Designing a nanobody against a phage portal protein

A proline in a loop of the target, a phage portal protein, offers a small, rigid, nonpolar surface for a binder to lean against. Nearby lie helices bearing acidic side chains. The binder is a nanobody, a single antibody domain with three binding loops, CDR1 to CDR3. Every structure and binding effect here is a computed prediction, and none is an experimental finding.

Target sequence: MSNLSAFMRANVEQIENHKFAASPRIKGEDGKPMEWEICCISADEYARIRSACIRQVPVPGKKGQYTQQLDTYTFQAKVAARCTVFPDLNNAALQNDWGVAKPEELIGKLLIGGEFDDYVTEVFQVNGFKTDDDMVAEAKN

Starting nanobody: QVQLQESGGGLVQAGGSLRLSCAASGNTFSSYWMGWYRQAPGKEREFVAAIYGSGSTLYADSVKGRFTISRDNAKNTVYLQMNSLKPEDTAVYYCASGGLKYWGQGTQVTVSS

A model of the two together, with the target as the first chain:
């Protein structure tokens, strides 16, 4: 009998979701900042999101030549939105209230810049992804 | 990583004042916002106040006009000035980083009637 049963989805342990209070301005009925809930995503889902955020940028001084550049904000917003289990950023009533049609747009409306940066950092840490700040810190050592 | 240490608690008569301090060890605050919470015996922990890196503040309704949160970024310290104290303010007061990721050990505030 092969040990391959250990690799079946039913037998692979799932990482529990993490809680994070992204904004003190968004409070529950008890007056406490609402805790957002963050999940992990698979490596292939992360890669699909990243690929969707690549744009073509002209190479300076080389007419007709292009290079690829990551739309960092859109990538971060899409990853953060995809990893958000609560609040439900796909809720139509909530999206309509904020005048948006996509979960990554909604998160960008709900959180102010510093709150967004904090949340993205937490999402990436929960998933074990490196951020630009992590790369800079490693380079200094 | 951020370590948080509260100080300034104690016993005070109703109508009195106390100033709590929360020192963050390390270089800088890791979070864009910091907060104060409190927990009275037999009750759930409740939000008191929050302050952003910009200096903008938020307060629970029960403390508006009486408490003032402030920060000194050079000292990596957050303060809670508590005026017109009431017996209902009796609690352990906790400093917390944004996201509620890190908490201090708490400082006891007791307001006698």
């Amino acid at each position: 009998m092969s040990n391959l049963s250990a690799f079946m989805r039913a037998n692979v342990e799932q990482i529990e979701n993490h809680k994070f209070a992204a904004s003190p301005r968004i409070k529950g009925e008890d007056g406490k900042p609402m805790e957002w809930e963050i999940c992990c995503i698979s490596a292939d889902e992360y890669a699909r999101i990243r690929s969707a955020c690549i744009r073509q940028v002209p190479v300076p001084g080389k007419k007709g030549q292009y290079t690829q550049q990551l739309d960092t904000y859109t990538f971060q917003a899409k990853v953060a939105a995809r990893c958000t289990v609560f609040p439900d950023l796909n809720n139509a009533a909530l999206q309509n209230d904020w005048g948006v049609a996509k979960p990554e747009e909604l998160i960008g409306k709900l959180l102010i810049g510093g709150e967004f940066d904090d949340y993205v950092t937490e999402v990436f840490q929960v998933n074990g992804f490196k951020t630009d700040d992590d790369m800079v810190a490693e380079a200094k050592n | 990583q951020v370590q948080l240490q509260e100080s300034g608690g104690g016993l005070v008569q109703a109508g009195g004042s106390l100033r709590l301090s929360c020192a963050a060890s390390g270089n800088t605050f890791s979070s864009y916002w910091m907060g104060w919470y409190r927990q009275a015996p037999g009750k759930e922990r409740e939000f008191v106040a929050a302050i952003y890196g910009s200096g903008s503040t938020l307060y629970a309704d029960s403390v508006k006009g009486r408490f003032t949160i402030s920060r000194d970024n050079a000292k990596n310290t957050v303060y809670l000035q508590m005026n017109s104290l009431k017996p209902e303010d009796t609690a352990v007061y906790y400093c917390a980083s944004g996201g509620l990721k890190y908490w201090g050990q708490g400082t006891q505030v007791t307001v006698s009637s």

Numbering runs sequentially along each chain, with no antibody scheme. The proline is the target's Pro24, and in the starting model the binder's Trp33, Ala50, Tyr52 and Leu58 gather around it. Each step mutates the parent, meaning the best design so far, and is judged against it.

Step 1. Do valine in place of Gly99 and arginine in place of Leu100, both in the binder's CDR3, help or hurt? Prediction: They hurt badly. In the parent, Gly99 makes a backbone-to-backbone hydrogen bond with the target's Ala21, and Leu100 rests against the same alanine. The variant has no reliable docked structure. Added bulk or charge may disturb this close approach, but the mutations cannot be judged separately.

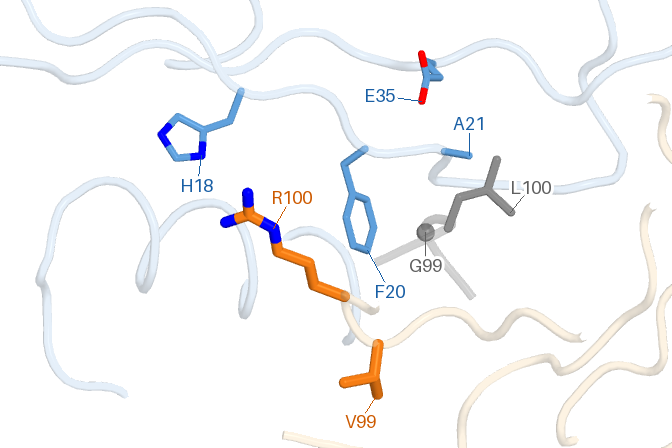
Valine at 99 and arginine at 100 in the parent's pose near the target's Phe20 and Ala21, with old side chains gray, new ones orange and target residues blue. Only one of the repeated predictions is pictured each time, with dashes for its possible hydrogen bonds; a bond that most other predictions lack is treated as absent in the text.

Step 2. If valine goes into the binder in place of Tyr52, in CDR2, is the complex more or less stable? Prediction: Less stable. Tyr52 lies against the target's Pro24, Arg25, Ile112 and Glu115, and hydrogen-bonds to Arg25 and Glu115. With valine, the binder's placement becomes uncertain. A short, branched side chain may lack the reach to cover this surface.

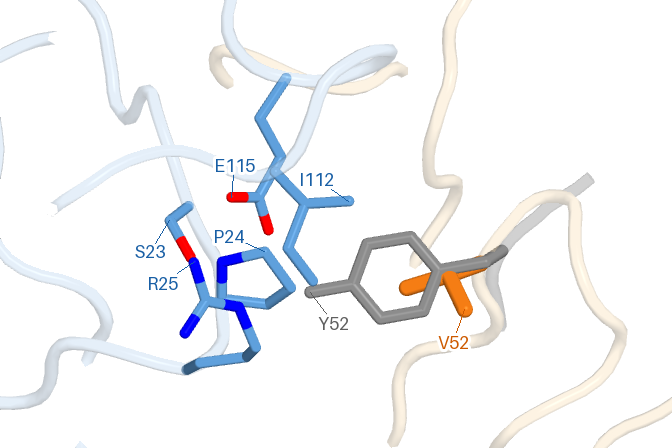
Valine in place of Tyr52, with the target's Pro24, Arg25, Ile112 and Glu115.

Step 3. Weaker or stronger: the binder with arginine in place of Ser31 and asparagine in place of Trp33, both in CDR1? Prediction: Much weaker. Ser31 only grazes the target's Asp118, whereas Trp33 covers its Ala21 and Pro24. No dependable complex emerges. Losing the broad ring is a plausible cause, though the arginine may contribute.

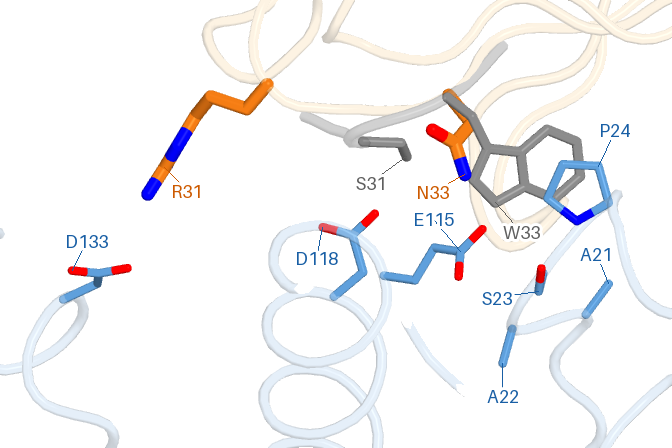
Arginine at 31 and asparagine at 33 in the parent's pose, near the target's Ala21, Pro24 and Asp118.

Step 4. Does methionine in place of the binder's Tyr52 help or hurt? Prediction: It helps. Methionine keeps contact with the target's Pro24 and Arg25, while giving up Ile112, Glu115 and the tyrosine's hydrogen bonds. Elsewhere, the binder's Trp33 gains a hydrogen bond to the backbone of the target's Ala21. The tyrosine's polar contacts therefore look dispensable. A long, flexible, nonpolar side chain may fit against the proline in a way valine cannot. Met52 is carried forward.

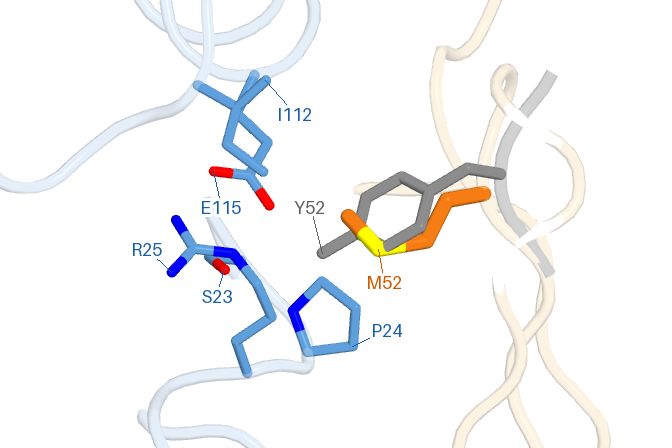
Methionine in place of Tyr52, with the target's Pro24, Arg25, Ile112 and Glu115.

Step 5. With phenylalanine in place of the binder's Gly99, is the complex more or less stable? Prediction: Far less stable. The parent's backbone hydrogen bond to the target's Ala21 gives way to a model with no clear binding arrangement. Glycine lets two backbones come very close, and a ring probably finds no room there.

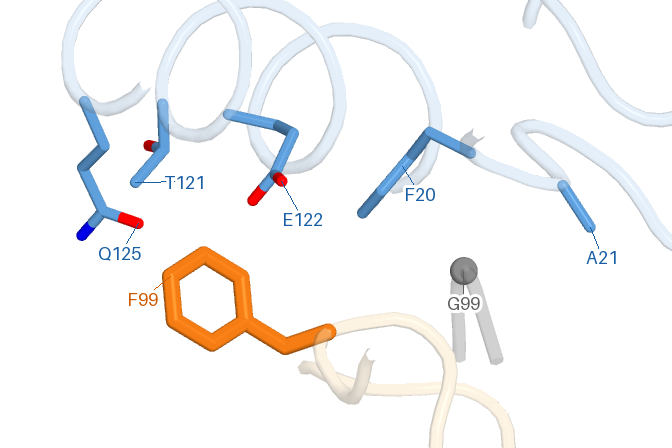
Phenylalanine in place of Gly99, in the parent's pose near the target's Phe20, Ala21 and Glu122.

Step 6. Weaker or stronger: the binder with serine in place of Tyr32, in CDR1, and asparagine in place of Leu100? Prediction: Stronger. Tyr32 lies on the target's Ile112, Gly114 and Glu115 and makes a backbone hydrogen bond to Asp118; serine merely brushes Asp118. Asn100 meets the target's Ala21, as leucine does.

Other contacts rearrange. The binder's Trp33 picks up the target's Pro33, and the binder's Phe47 picks up the target's Lys32. That lysine loses its salt bridge to the binder's Glu44 and its hydrogen bond to the backbone of the binder's Arg45, and Met52 leaves the target's Arg25. This mixed exchange does not clearly explain the gain, and neither mutation can take the credit alone. Both enter the parent.

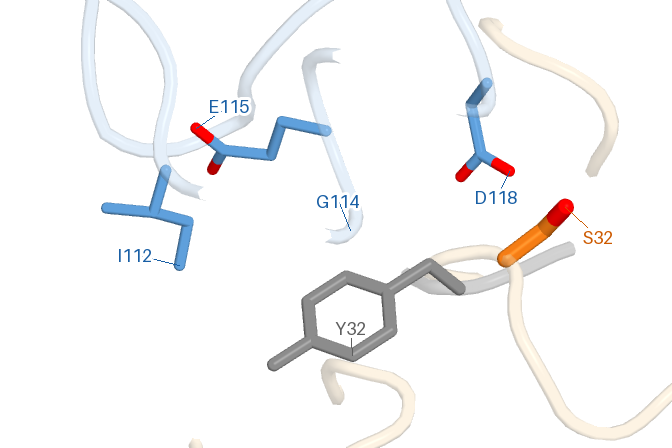
Serine in place of Tyr32, with the target's Ile112, Gly114, Glu115 and Asp118.

Step 7. Do serine in place of the binder's Leu58, in CDR2, and phenylalanine in place of its Asn100 help or hurt? Prediction: They hurt severely. In the parent, Leu58 sits against the target's Pro24 and Arg25, and Asn100 against Ala21. The variant cannot be placed with confidence. Serine may strip nonpolar cover from the proline, phenylalanine may crowd the alanine, or both.

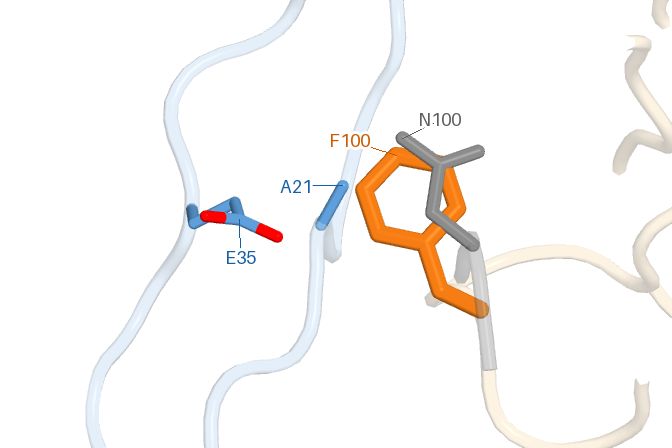
Phenylalanine in place of Asn100, with the target's Ala21 and Glu35.

Step 8. If serine goes into the binder in place of Trp33, is the complex more or less stable? Prediction: Much less stable. Tryptophan spans the target's Ala21, Pro24 and Pro33 and hydrogen-bonds to the Ala21 backbone. With serine, no convincing complex forms in the model. This mutation stands alone, so it points directly to the tryptophan, whose combination of a wide nonpolar face and a hydrogen bond donor seems hard to replace.

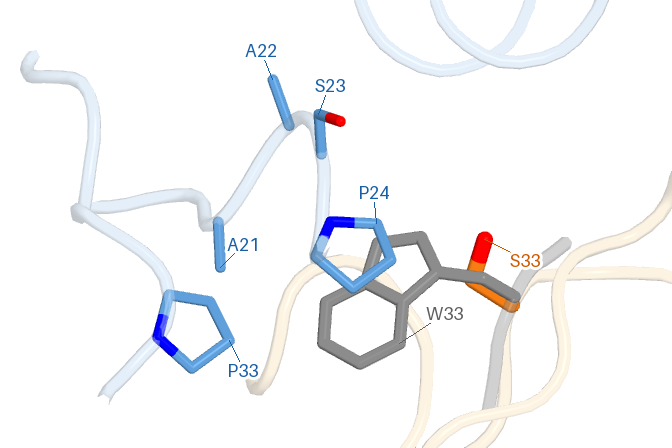
Serine in place of Trp33, in the parent's pose near the target's Ala21, Pro24 and Pro33.

Step 9. Weaker or stronger: the binder with proline in place of Gly99? Prediction: Far weaker. Glycine pairs with the backbone of the target's Ala21, while the proline variant has no settled position. Proline lacks a backbone NH and restricts the shape of the loop, and either could spoil the pairing.

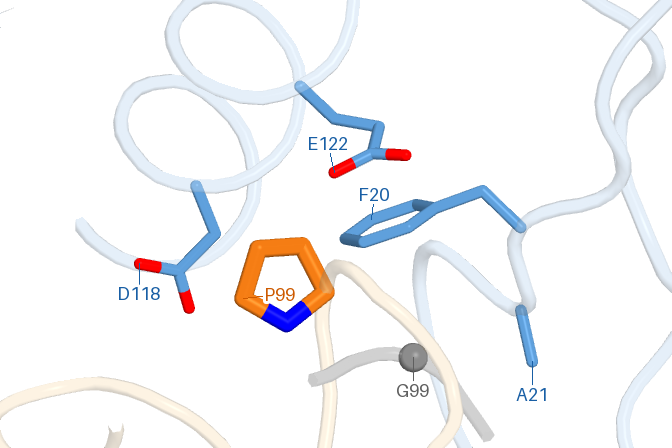
Proline in place of Gly99, in the parent's pose near the target's Phe20, Ala21 and Asp118.

Step 10. Does lysine in place of the binder's Ser32 help or hurt? Prediction: It hurts. Serine just touches the target's Asp118, and lysine makes fuller contact with it. The opposite charges look well matched, yet no salt bridge appears. The contacts leave the loss unexplained, although confining a long, charged side chain may cost more than it returns.

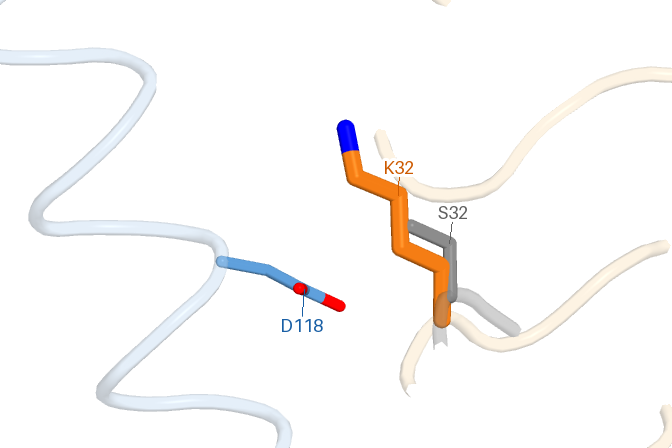
Lysine in place of Ser32, with the target's Asp118.

Step 11. With threonine in place of Gly98, in the binder's CDR3, is the complex more or less stable? Prediction: More stable. Both residues make only glancing contact with the target's Phe20, so the contacts do not account for the gain. Threonine allows fewer backbone shapes than glycine and may steady the loop. Thr98 joins the parent.

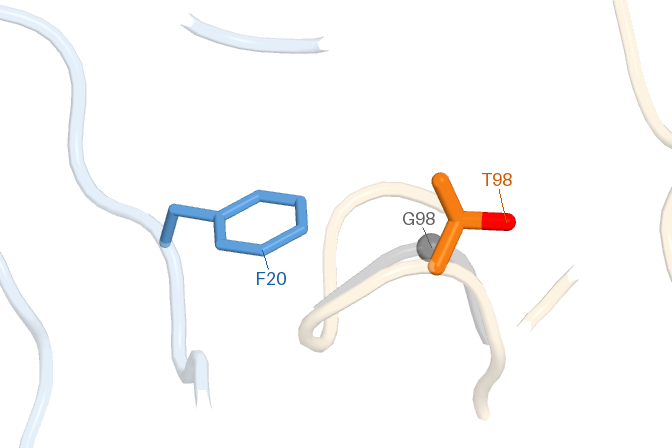
Threonine in place of Gly98, with the target's Phe20.

Step 12. Weaker or stronger: the binder with arginine in place of Trp33? Prediction: Much weaker. The binder docks differently. Where tryptophan holds the target's Ala21, Pro24 and Pro33, arginine meets its Gln125 and Thr131, with a hydrogen bond to Thr131 and a salt bridge to Asp134. A charged side chain seems ill suited to the proline patch, and its new polar contacts apparently do not compensate.

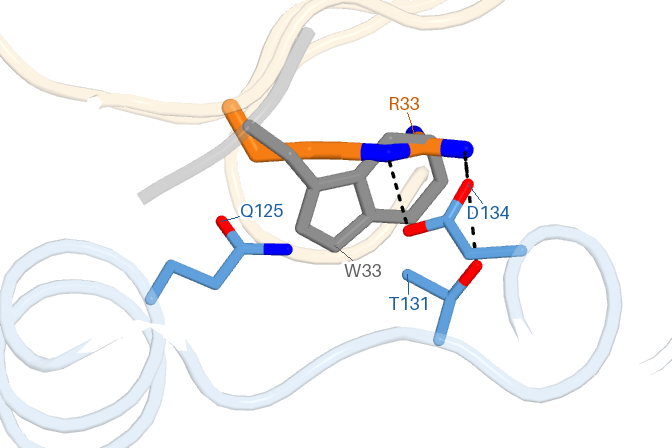
Arginine in place of Trp33, with the parent laid onto the variant's pose beside the target's Gln125, Thr131 and Asp134.

Step 13. Does methionine in place of the binder's Gly99 help or hurt? Prediction: It hurts greatly. Methionine reaches the target's Ala21, Pro24 and Pro33, but the backbone hydrogen bond disappears and the binder shifts. Its Trp33 loses the target's Ala21 and Pro33 and hydrogen-bonds to Glu115 instead. The binder's Phe47 gains the target's Pro24, and Met52 gains Ile112. Methionine appears to take over the tryptophan's surface, so its extra contacts come at the expense of better ones.

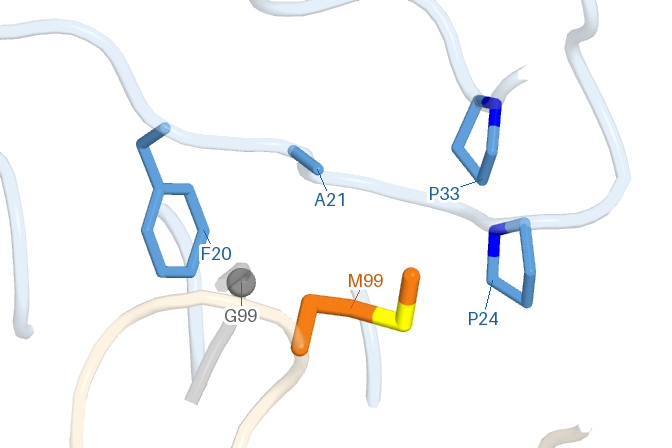
Methionine in place of Gly99, with the target's Ala21, Pro24 and Pro33.

Step 14. If threonine goes into the binder in place of Gly99, is the complex more or less stable? Prediction: Far less stable. The glycine's hydrogen bond to the target's Ala21 has no counterpart, since the docking becomes unreliable. The same exchange is favorable at 98, but here even a modest side chain seems to obstruct the approach.

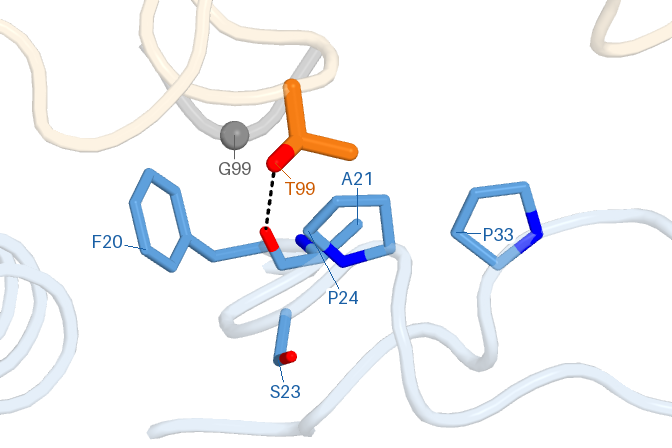
Threonine in place of Gly99, with the target's Phe20, Ala21 and Pro24.

Step 15. Weaker or stronger: the binder with valine in place of Gly99, this time alone? Prediction: Much weaker. The parent's backbone link to the target's Ala21 is replaced by an uncertain fit. Valine resembles threonine in shape and fares similarly, suggesting that bulk matters more than polarity. It could by itself explain step 1, which leaves the effect of arginine at 100 unknown.

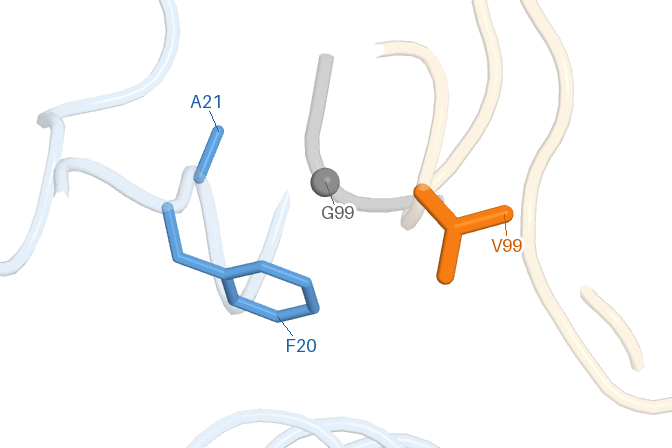
Valine in place of Gly99, in the parent's pose near the target's Phe20 and Ala21.

Step 16. Does arginine in place of the binder's Gly99 help or hurt? Prediction: It hurts badly. Glycine bonds to the backbone of the target's Ala21, whereas arginine yields no trustworthy arrangement, despite the acidic residues nearby. Again, the likely problem is having a side chain here at all.

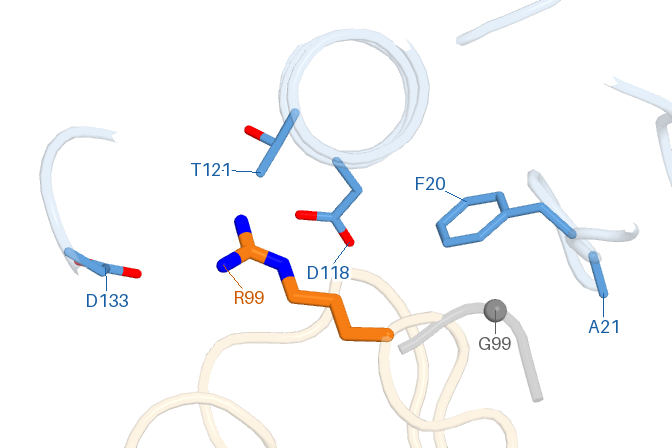
Arginine in place of Gly99, in the parent's pose near the target's Ala21, Asp118 and Asp133.

Step 17. With aspartate in place of the binder's Asn100, is the complex more or less stable? Prediction: Much less stable. Asn100 by now touches the target's Ala21 only lightly, yet the aspartate variant has no well-defined docking. So small a contact does not explain the loss. The two residues are nearly the same size, which suggests that negative charge is unwelcome beside this partly acidic site.

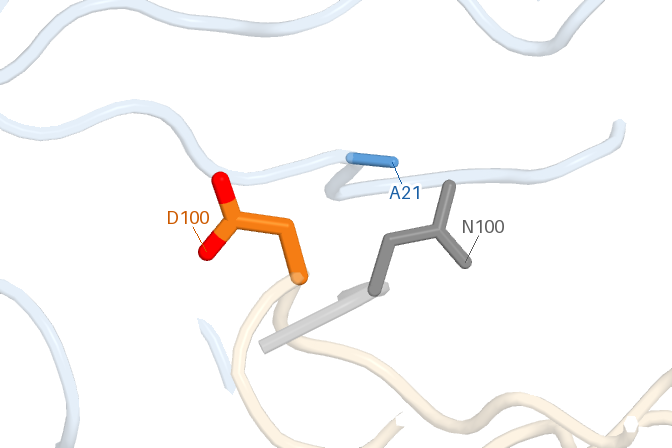
Aspartate in place of Asn100, in the parent's pose near the target's Ala21.

The best design overall is the one from step 11, carrying Ser32, Met52, Thr98 and Asn100. It is predicted to bind far better than the starting nanobody, with moderate confidence in the modelled interface.

Final nanobody: QVQLQESGGGLVQAGGSLRLSCAASGNTFSSSWMGWYRQAPGKEREFVAAIMGSGSTLYADSVKGRFTISRDNAKNTVYLQMNSLKPEDTAVYYCASTGNKYWGQGTQVTVSS

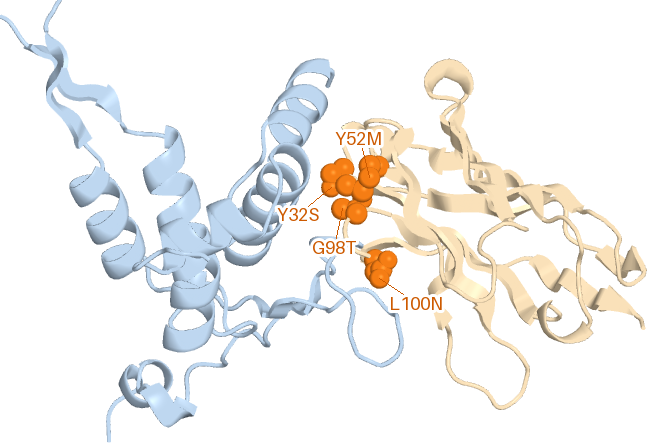
The whole final complex, with the target pale blue, the binder pale orange and the side chains that differ from the start as orange spheres.

What does this target want from a binder? Above all, the predictions favor a close fit to its loop around Ala21 and Pro24. The binder's Gly99 pairs with the Ala21 backbone, and its Trp33 bonds to the same residue while covering both Pro24 and Pro33 of the target. Around Pro24, the models favor nonpolar side chains, with flexible methionine at binder position 52 preferred to tyrosine or valine, alongside Ala50 and Leu58. Threonine is favored over glycine at 98.

Small, neutral, polar residues at binder positions 32 and 100 are favored as a pair, and in the final model Ser32 lies against the target's Gly114 and Glu115 and hydrogen-bonds to Asp118. Other contacts persist without being tested. The binder's framework residues Tyr37 and Phe47 meet the target's Pro33, with Phe47 also against Lys27 and Lys32, and the binder's Lys101 makes a salt bridge to the target's Glu122 and a hydrogen bond to Gln125.

In the binder, the predictions argue against every replacement tried for Gly99, small polar or charged residues at 33, valine at 52, lysine at 32 and aspartate at 100.